Nanobody substitutions against a Flavobacteriaceae DUF2007 protein

A glutamate stood out on one helix of the target, a DUF2007 domain-containing protein from Flavobacteriaceae, placing a negative charge beside a cysteine and a tyrosine. From that helix the binding site ran through a short loop and onto neighbouring strands. All structures and binding outcomes described here were computed, and none was measured in a laboratory.

Target sequence, possibly one domain of the protein: MDEYTRVFTGSSILVNRLCYLLEQANIPFHVKNEKESGRLAGFGTTGDAVELHIFNTDIEQSKEIIENFKKEIEK

Starting nanobody (VHH): QLQLVESGGGLVQAGGSLRLSCTASGFVFEMGWFRQGPGKEREFVASIRWASGSTYYADSVKGRFTISRDNAKNTLYLQMNSLKSEDTAVYYCAARNSYYPAGSIDENYYNYWGKGTRVTVSS

This is the structural model for those sequences.
Amino acid sequence: MDEYTRVFTGSSILVNRLCYLLEQANIPFHVKNEKESGRLAGFGTTGDAVELHIFNTDIEQSKEIIENFKKEIEK
Amino acid sequence: QLQLVESGGGLVQAGGSLRLSCTASGFVFEMGWFRQGPGKEREFVASIRWASGSTYYADSVKGRFTISRDNAKNTLYLQMNSLKSEDTAVYYCAARNSYYPAGSIDENYYNYWGKGTRVTVSS
Repeated sequence: MDEYTRVFTGSSILVNRLCYLLEQANIPFHVKNEKESGRLAGFGTTGDAVELHIFNTDIEQSKEIIENFKKEIEK
Repeated sequence: QLQLVESGGGLVQAGGSLRLSCTASGFVFEMGWFRQGPGKEREFVASIRWASGSTYYADSVKGRFTISRDNAKNTLYLQMNSLKSEDTAVYYCAARNSYYPAGSIDENYYNYWGKGTRVTVSS
């Protein structure tokens, strides 16, 4: 089973920060830009649709990292 | 989609230097350079992890080439010094938006490619 789940969506800056944390924990990931889906047709929608995806088999080990990150950026 | 635009190629004498640039239009996780010389297969040159700044080099260019990035300009650089005729090639900027723990020099892991910039080293 090699399916991915989207675990975070945000700006390139925020996604890159989370990617750094996952890299330090040696957890694989894949990043999608929402523009790939053709949703660019909307007025004024630029930028904050970068999506981070994690293998389903890695979700549990990544959970704490992602939860802590979300709490940190919401302060 | 993510677009990569190279510049900086040209003609240079052996022993000389060139600096290649590549600007990315969106999110990048890892970028690198590949090259294809006359009659040869495309080969890995160097890569850099965008977040950590960790670099990797092919043995044939270690000590002569330096890969770097400018996060503010979303731009990748390759400083090429002590150029040899064997460095003559089309140089391609490449990027990927996936992380796999084993570092990879295989071009099949790179999803985005520039058109290439030609470097010719004359003797």

Residues were numbered sequentially along each chain, not by an antibody scheme. In the starting model, F27 and F29 of the binder's CDR1 loop lay across the helix and strands, while R49 and S52 of CDR2 met the helix. CDR3 residues N97 to P101 followed the target's loop and adjoining strand. Each variant was made from the running best, initially this design.

S52R/Y99H/Y100F ranked far lower than the start and was dropped. Binder S52 had rested on target Y20, Y100 on target F55, and Y99 against target E23, N26, I27 and F29. The variant could not be placed reliably, so crowding by the arginine and reduced coverage by the smaller histidine remained only possible explanations.

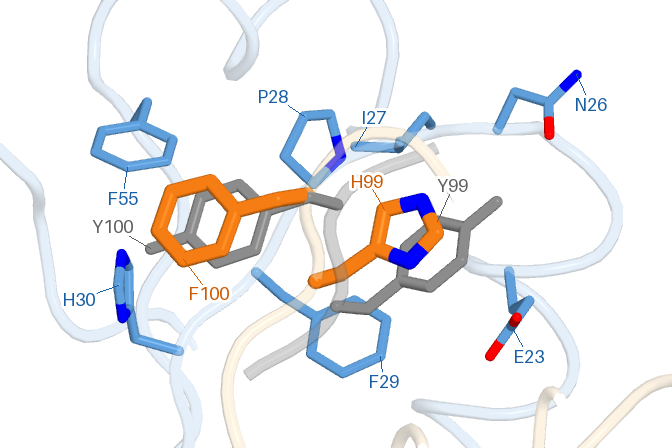
Y99H and Y100F near target E23, N26, F29 and F55, with old side chains gray, new ones orange and target residues blue. Throughout, dashed lines are the polar contacts of just the one model drawn; the text counts only contacts that most of the models share.

With F27M/Y99L/P101N, computed binding went down, and the start was retained. Binder F27 had nestled among target S12, V15, N16, V31 and V50, and P101 had leaned on target N26 and P28. No dependable pose emerged. Exchanging the aromatic rings at 27 and 99 and a rigid proline for more flexible residues may have loosened the fit.

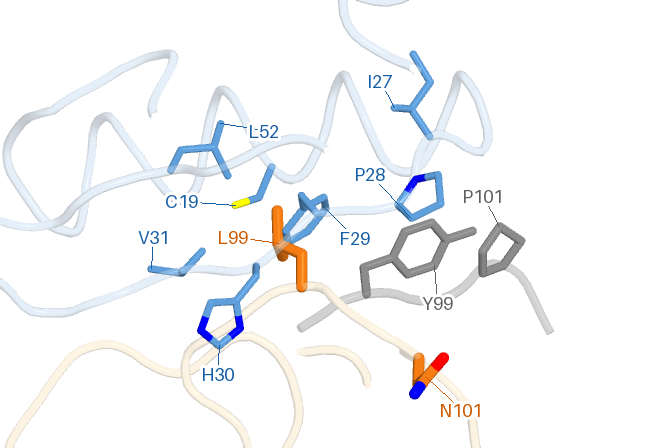
Y99L and P101N, laid onto the earlier design's pose, near target I27, P28, F29 and H30.

F29H/Y100M was predicted to bind worse and was not kept. Binder F29 had made nonpolar contact with target C19 and F29, a surface that might suit polar histidine less well. The methionine also removed the ring that had met target F55. With the new arrangement uncertain, neither change could be singled out.

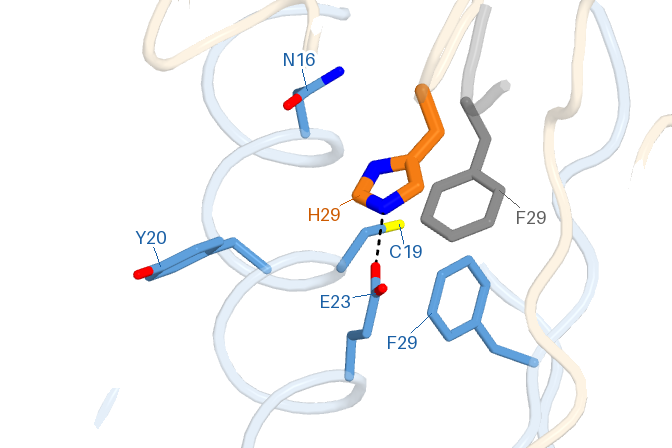
Binder F29H beside target C19, Y20, E23 and F29.

W50S/A51S was predicted to be advantageous and became the running best. In CDR2, bulky W50 had only grazed target N16, and A51 had scarcely reached target N16 and Y20. Both serines made backbone hydrogen bonds to N16, and S50 also bonded to it through its side chain. Binder S51 settled against target C19 and Y20 and hydrogen-bonded to E23. Small hydroxyl side chains apparently let this loop engage the helix's polar groups, though their separate contributions were unknown.

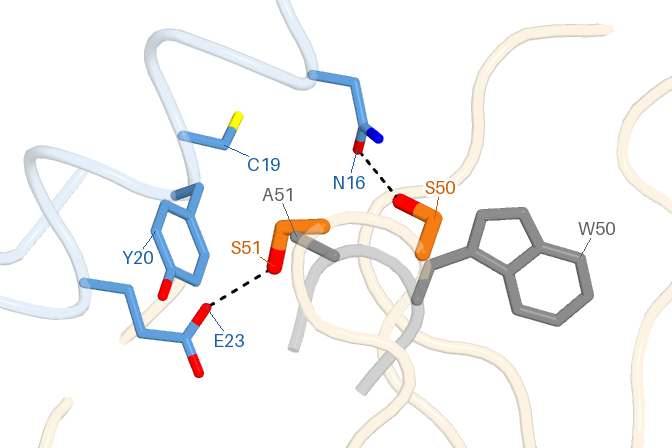
W50S and A51S facing target N16, C19, Y20 and E23.

Computed binding went down sharply with S50M/S51A/N97Q, so both serines stayed. The substitutions removed the hydroxyls facing target N16 and E23 and lengthened binder residue 97, whose backbone had paired with that of target V31. Lost hydrogen bonding to the helix was a plausible cause, but the model gave no trustworthy pose in which to check it.

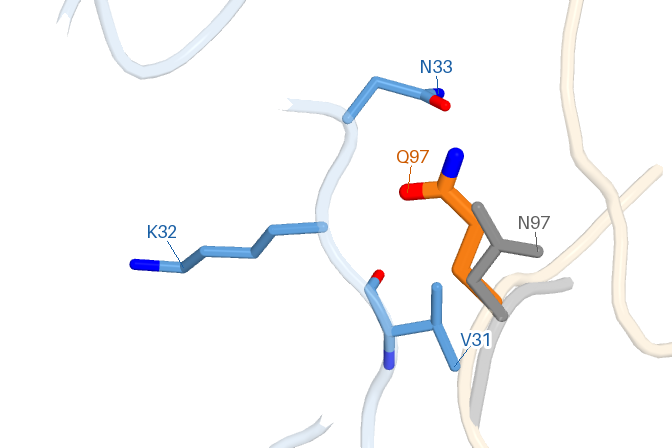
N97Q alongside target V31, K32 and N33.

F29S/Y99H was predicted to be severely damaging and was discarded. Binder F29 and Y99 had both pressed against target F29, with the former also covering C19 and the latter the target's loop. Serine and histidine offer less nonpolar surface and probably could not fill that space, although their positions were unresolved.

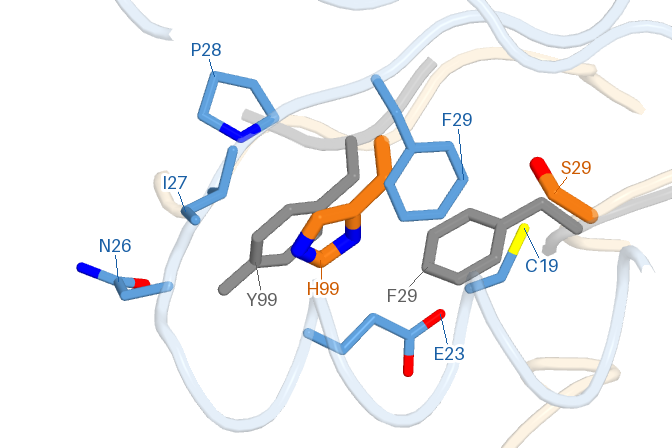
Binder Y99H and F29S around target C19, E23, N26, I27 and F29.

F29E/N97D/Y100P ranked far lower, leaving the running best unchanged. Acidic groups replaced residues that had touched the uncharged target residues C19, F29 and V31, and proline replaced the ring on target F55. No reliable complex was modelled. Burial of charge, repulsion from target E23 or a constrained CDR3 backbone could each have contributed.

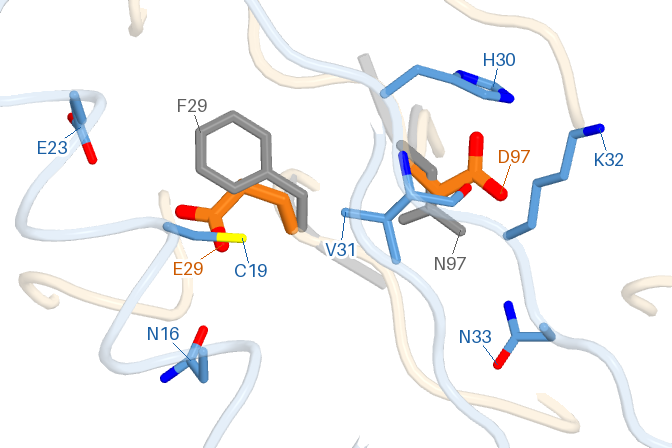
Binder N97D and F29E, superimposed on the earlier design's pose, near target C19, E23, H30 and V31.

The variant F27Q/F29K was predicted to bind much worse and was set aside. It stripped CDR1 of both phenylalanines, which had together covered a patch including target V15, C19, F29, V31 and V50. Its placement was uncertain, but an amide and a charged amine would be costly to bury on so hydrophobic a surface.

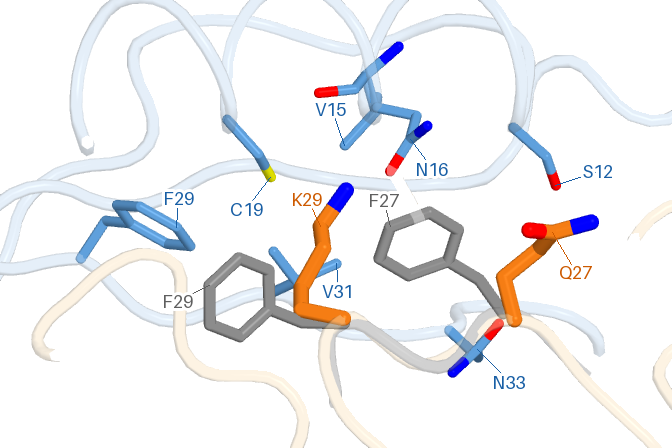
Binder F27Q and F29K, overlaid on the earlier design's pose, near target S12, V15, C19, F29 and V31.

Computed binding went up with F29Y/S52A/N97M, which became the running best. Binder Y29 kept the contacts with target C19 and F29, reached V31 and hydrogen-bonded to E23. Binder A52 lay on target Y20 as the serine had. Binder M97 preserved the packing and backbone pairing with target V31 and added a backbone hydrogen bond to H30. Elsewhere, binder F27 lost touch with target V15, and S50 and S51 lost their backbone bonds to target N16. Tyrosine seemed well suited to a nonpolar patch bordered by a carboxylate, but the gain belonged to the three substitutions together.

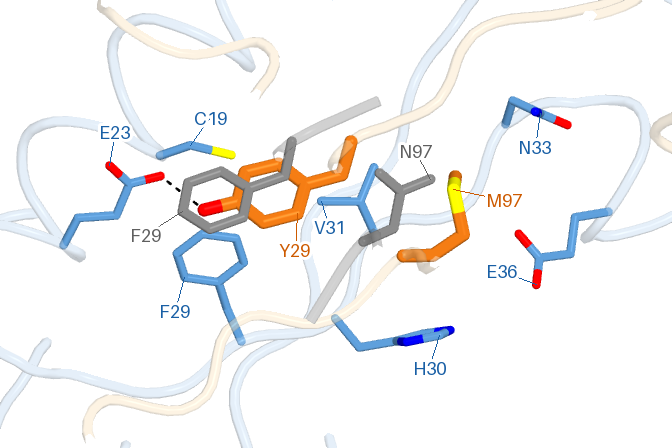
Binder N97M and F29Y with target C19, E23, F29, H30 and V31.

R49D/S51E/Y99R was predicted to be highly damaging and was not carried forward. All three original residues had touched target E23: R49 through a salt bridge, S51 through a hydrogen bond and Y99 through packing. Acids at 49 and 51 would be expected to repel that glutamate, and arginine might replace the tyrosine's flat ring poorly. The pose was too uncertain to confirm either idea.

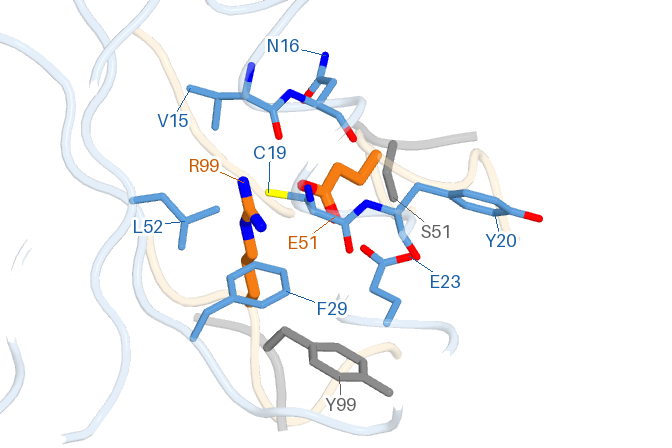
Y99R and S51E, laid onto the earlier design's pose, near target C19, Y20, E23 and F29.

S51D/M97N ranked far lower and was rejected. Binder D51 only brushed target Y20, giving up the serine's packing on the helix and its hydrogen bond to E23. Binder N97 still paired with target V31 but lacked the bond to H30. Binder A52 also left target Y20, and Y29 left V31, while F27 regained target V15 and Y99 hydrogen-bonded to target N26. Since asparagine had served at 97 in earlier running bests, repulsion between D51 and E23 seemed the likelier cause, though it was not isolated.

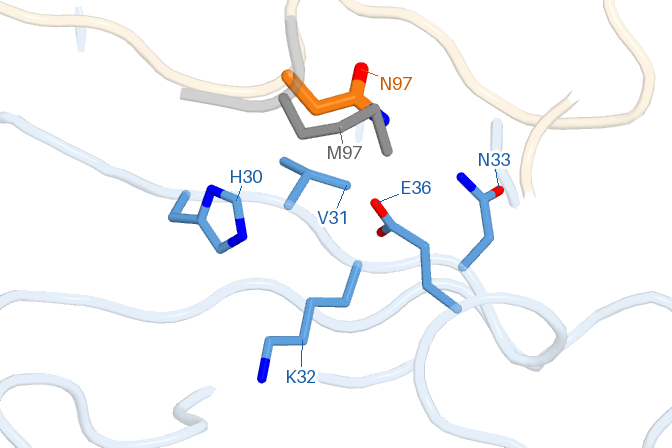
M97N beside target H30, V31, K32 and N33.

With Y29W/S51K, computed binding went down steeply, and the running best held. Binder Y29 and S51 had both sat against target C19 while hydrogen-bonding to E23. Lysine might seem a natural partner for that glutamate, but both replacements were larger and may have crowded the helix. No convincing pose was found.

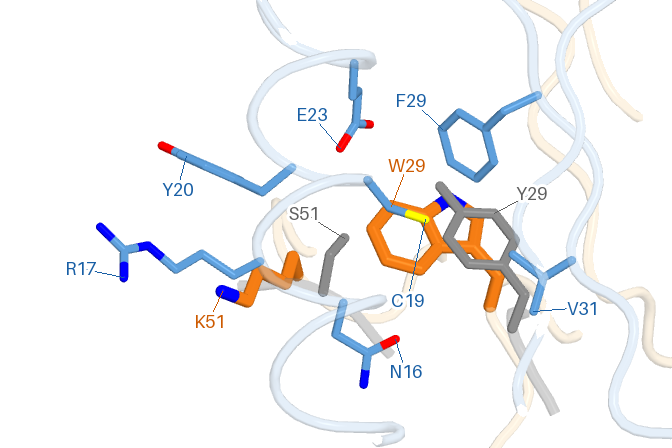
Y29W and S51K near target N16, C19, Y20, E23 and F29.

G26N/S98T was predicted to bind better and was adopted as the running best. In CDR1, G26 had hardly met target N33, whereas the new asparagine packed against it. In CDR3, T98 retained the serine's hydrogen bond to target H30 and added contact with F55, plausibly through its extra methyl group. Either or both of these small extensions could have supplied the gain.

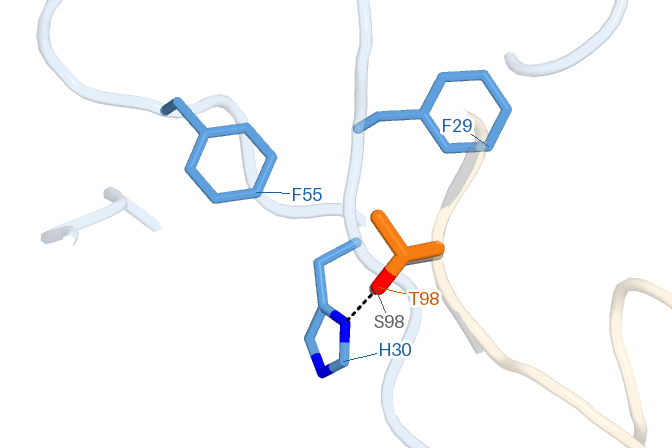
S98T next to target F29, H30 and F55.

Y29F/Y99M ranked far lower, so both tyrosines were kept. Binder F29 still touched target C19, E23 and F29, but it lost V31 and had no hydroxyl to bond with E23. Binder M99 reproduced the tyrosine's contacts, including the backbone pairing with target F29, yet nearby P101 came away from target N26 and P28. The missing hydrogen bond and the looser hold on the target's loop were both plausible causes.

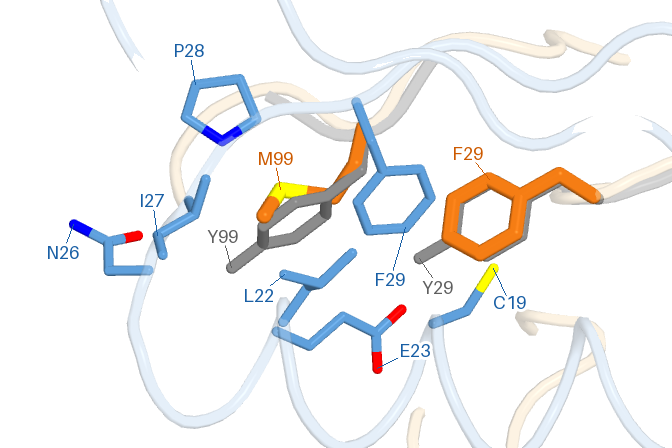
Binder Y99M and Y29F among target C19, E23, N26, P28 and F29.

Y29W/S50L was predicted to bind far worse and was dropped. It removed the hydroxyls that had bonded to target E23 and N16, respectively, and yielded no reliable pose. The starting design had accommodated tryptophan at 50, so leucine's size alone was a weak explanation. Lost hydrogen bonds or a poor fit of the larger ring at 29 seemed more likely.

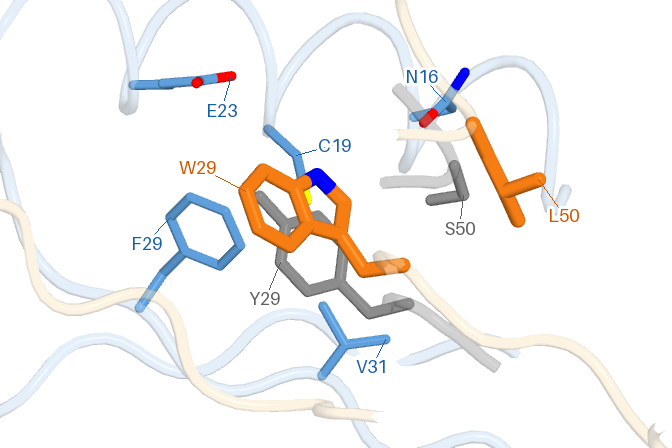
Y29W and S50L facing target N16, C19, E23, F29 and V31.

For Y99W/P101W, computed binding went down by a wide margin, and neither substitution was retained. Binder Y99 and P101 had together covered the target's loop from N26 to F29. Two indole rings may have been too bulky to preserve the backbone pairing there, although the variant's position could not be established.

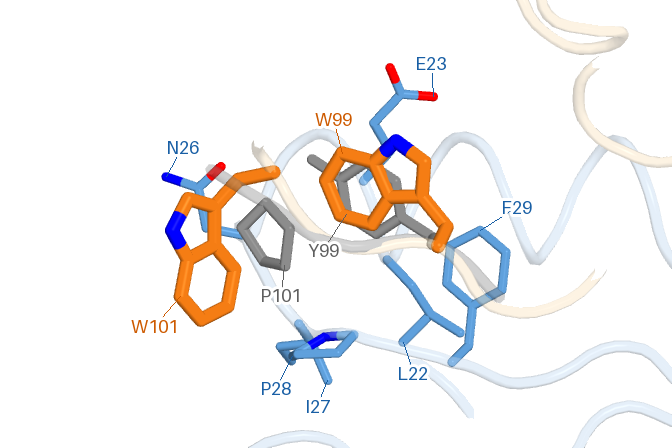
Y99W and P101W by target E23, N26, I27, P28 and F29.

F27T/M97Y was predicted to be strongly damaging and was discarded. Binder F27 had packed against target S12, N16, V31 and V50, with a backbone hydrogen bond to N33, and M97 had also lain on V31. Threonine may have underfilled that patch while tyrosine crowded the strand, but there was no dependable model to show it.

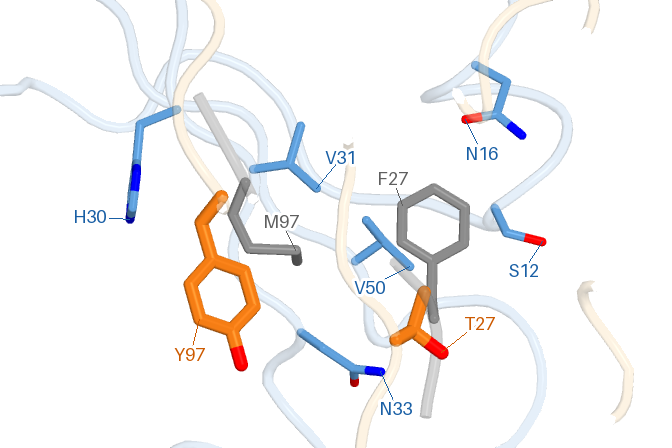
F27T and M97Y near target S12, N16, V31, N33 and V50.

The best design overall carried G26N/F29Y/W50S/A51S/S52A/N97M/S98T. It ranked far higher than the start, and its interface was predicted with confidence.

Final sequence: QLQLVESGGGLVQAGGSLRLSCTASNFVYEMGWFRQGPGKEREFVASIRSSAGSTYYADSVKGRFTISRDNAKNTLYLQMNSLKSEDTAVYYCAARMTYYPAGSIDENYYNYWGKGTRVTVSS

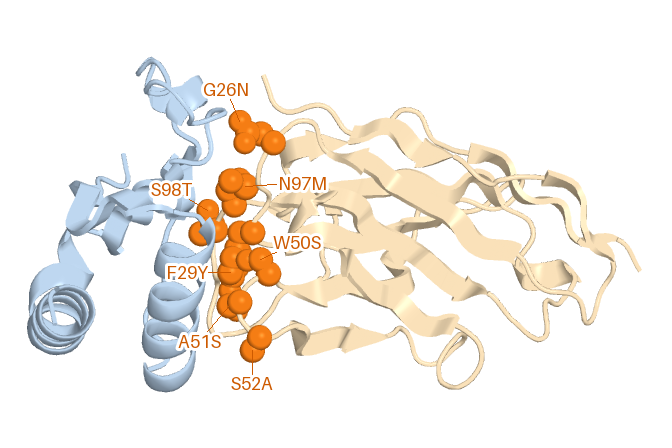
The whole final complex, with the target pale blue, the binder pale orange and side chains that differ from the start as orange spheres.

The predictions favored a binder that covered the target's nonpolar surface with aromatic rings and met its polar groups with hydroxyls. In CDR1, that meant phenylalanine at 27 against target V31 and V50, and tyrosine at 29 spanning target C19, F29 and V31 while bonding to E23. In CDR2, it meant small residues: serine at 50 for target N16, serine at 51 for E23 and alanine at 52 against Y20, with binder R49 beside the glutamate. In CDR3, M97 and Y99 paired their backbones with target V31 and F29, T98 met target H30 and F55, and P101 rested on the loop. At the edge, asparagine at binder position 26 reached target N33.

Every variant combined substitutions, so these preferences for single positions remained inferences. Within that limit, the predictions favored avoiding acidic residues near target E23, nonaromatic replacements at 27, 29 or 99, histidine or tryptophan at 29 or 99, and the loss of the hydroxyls facing the helix.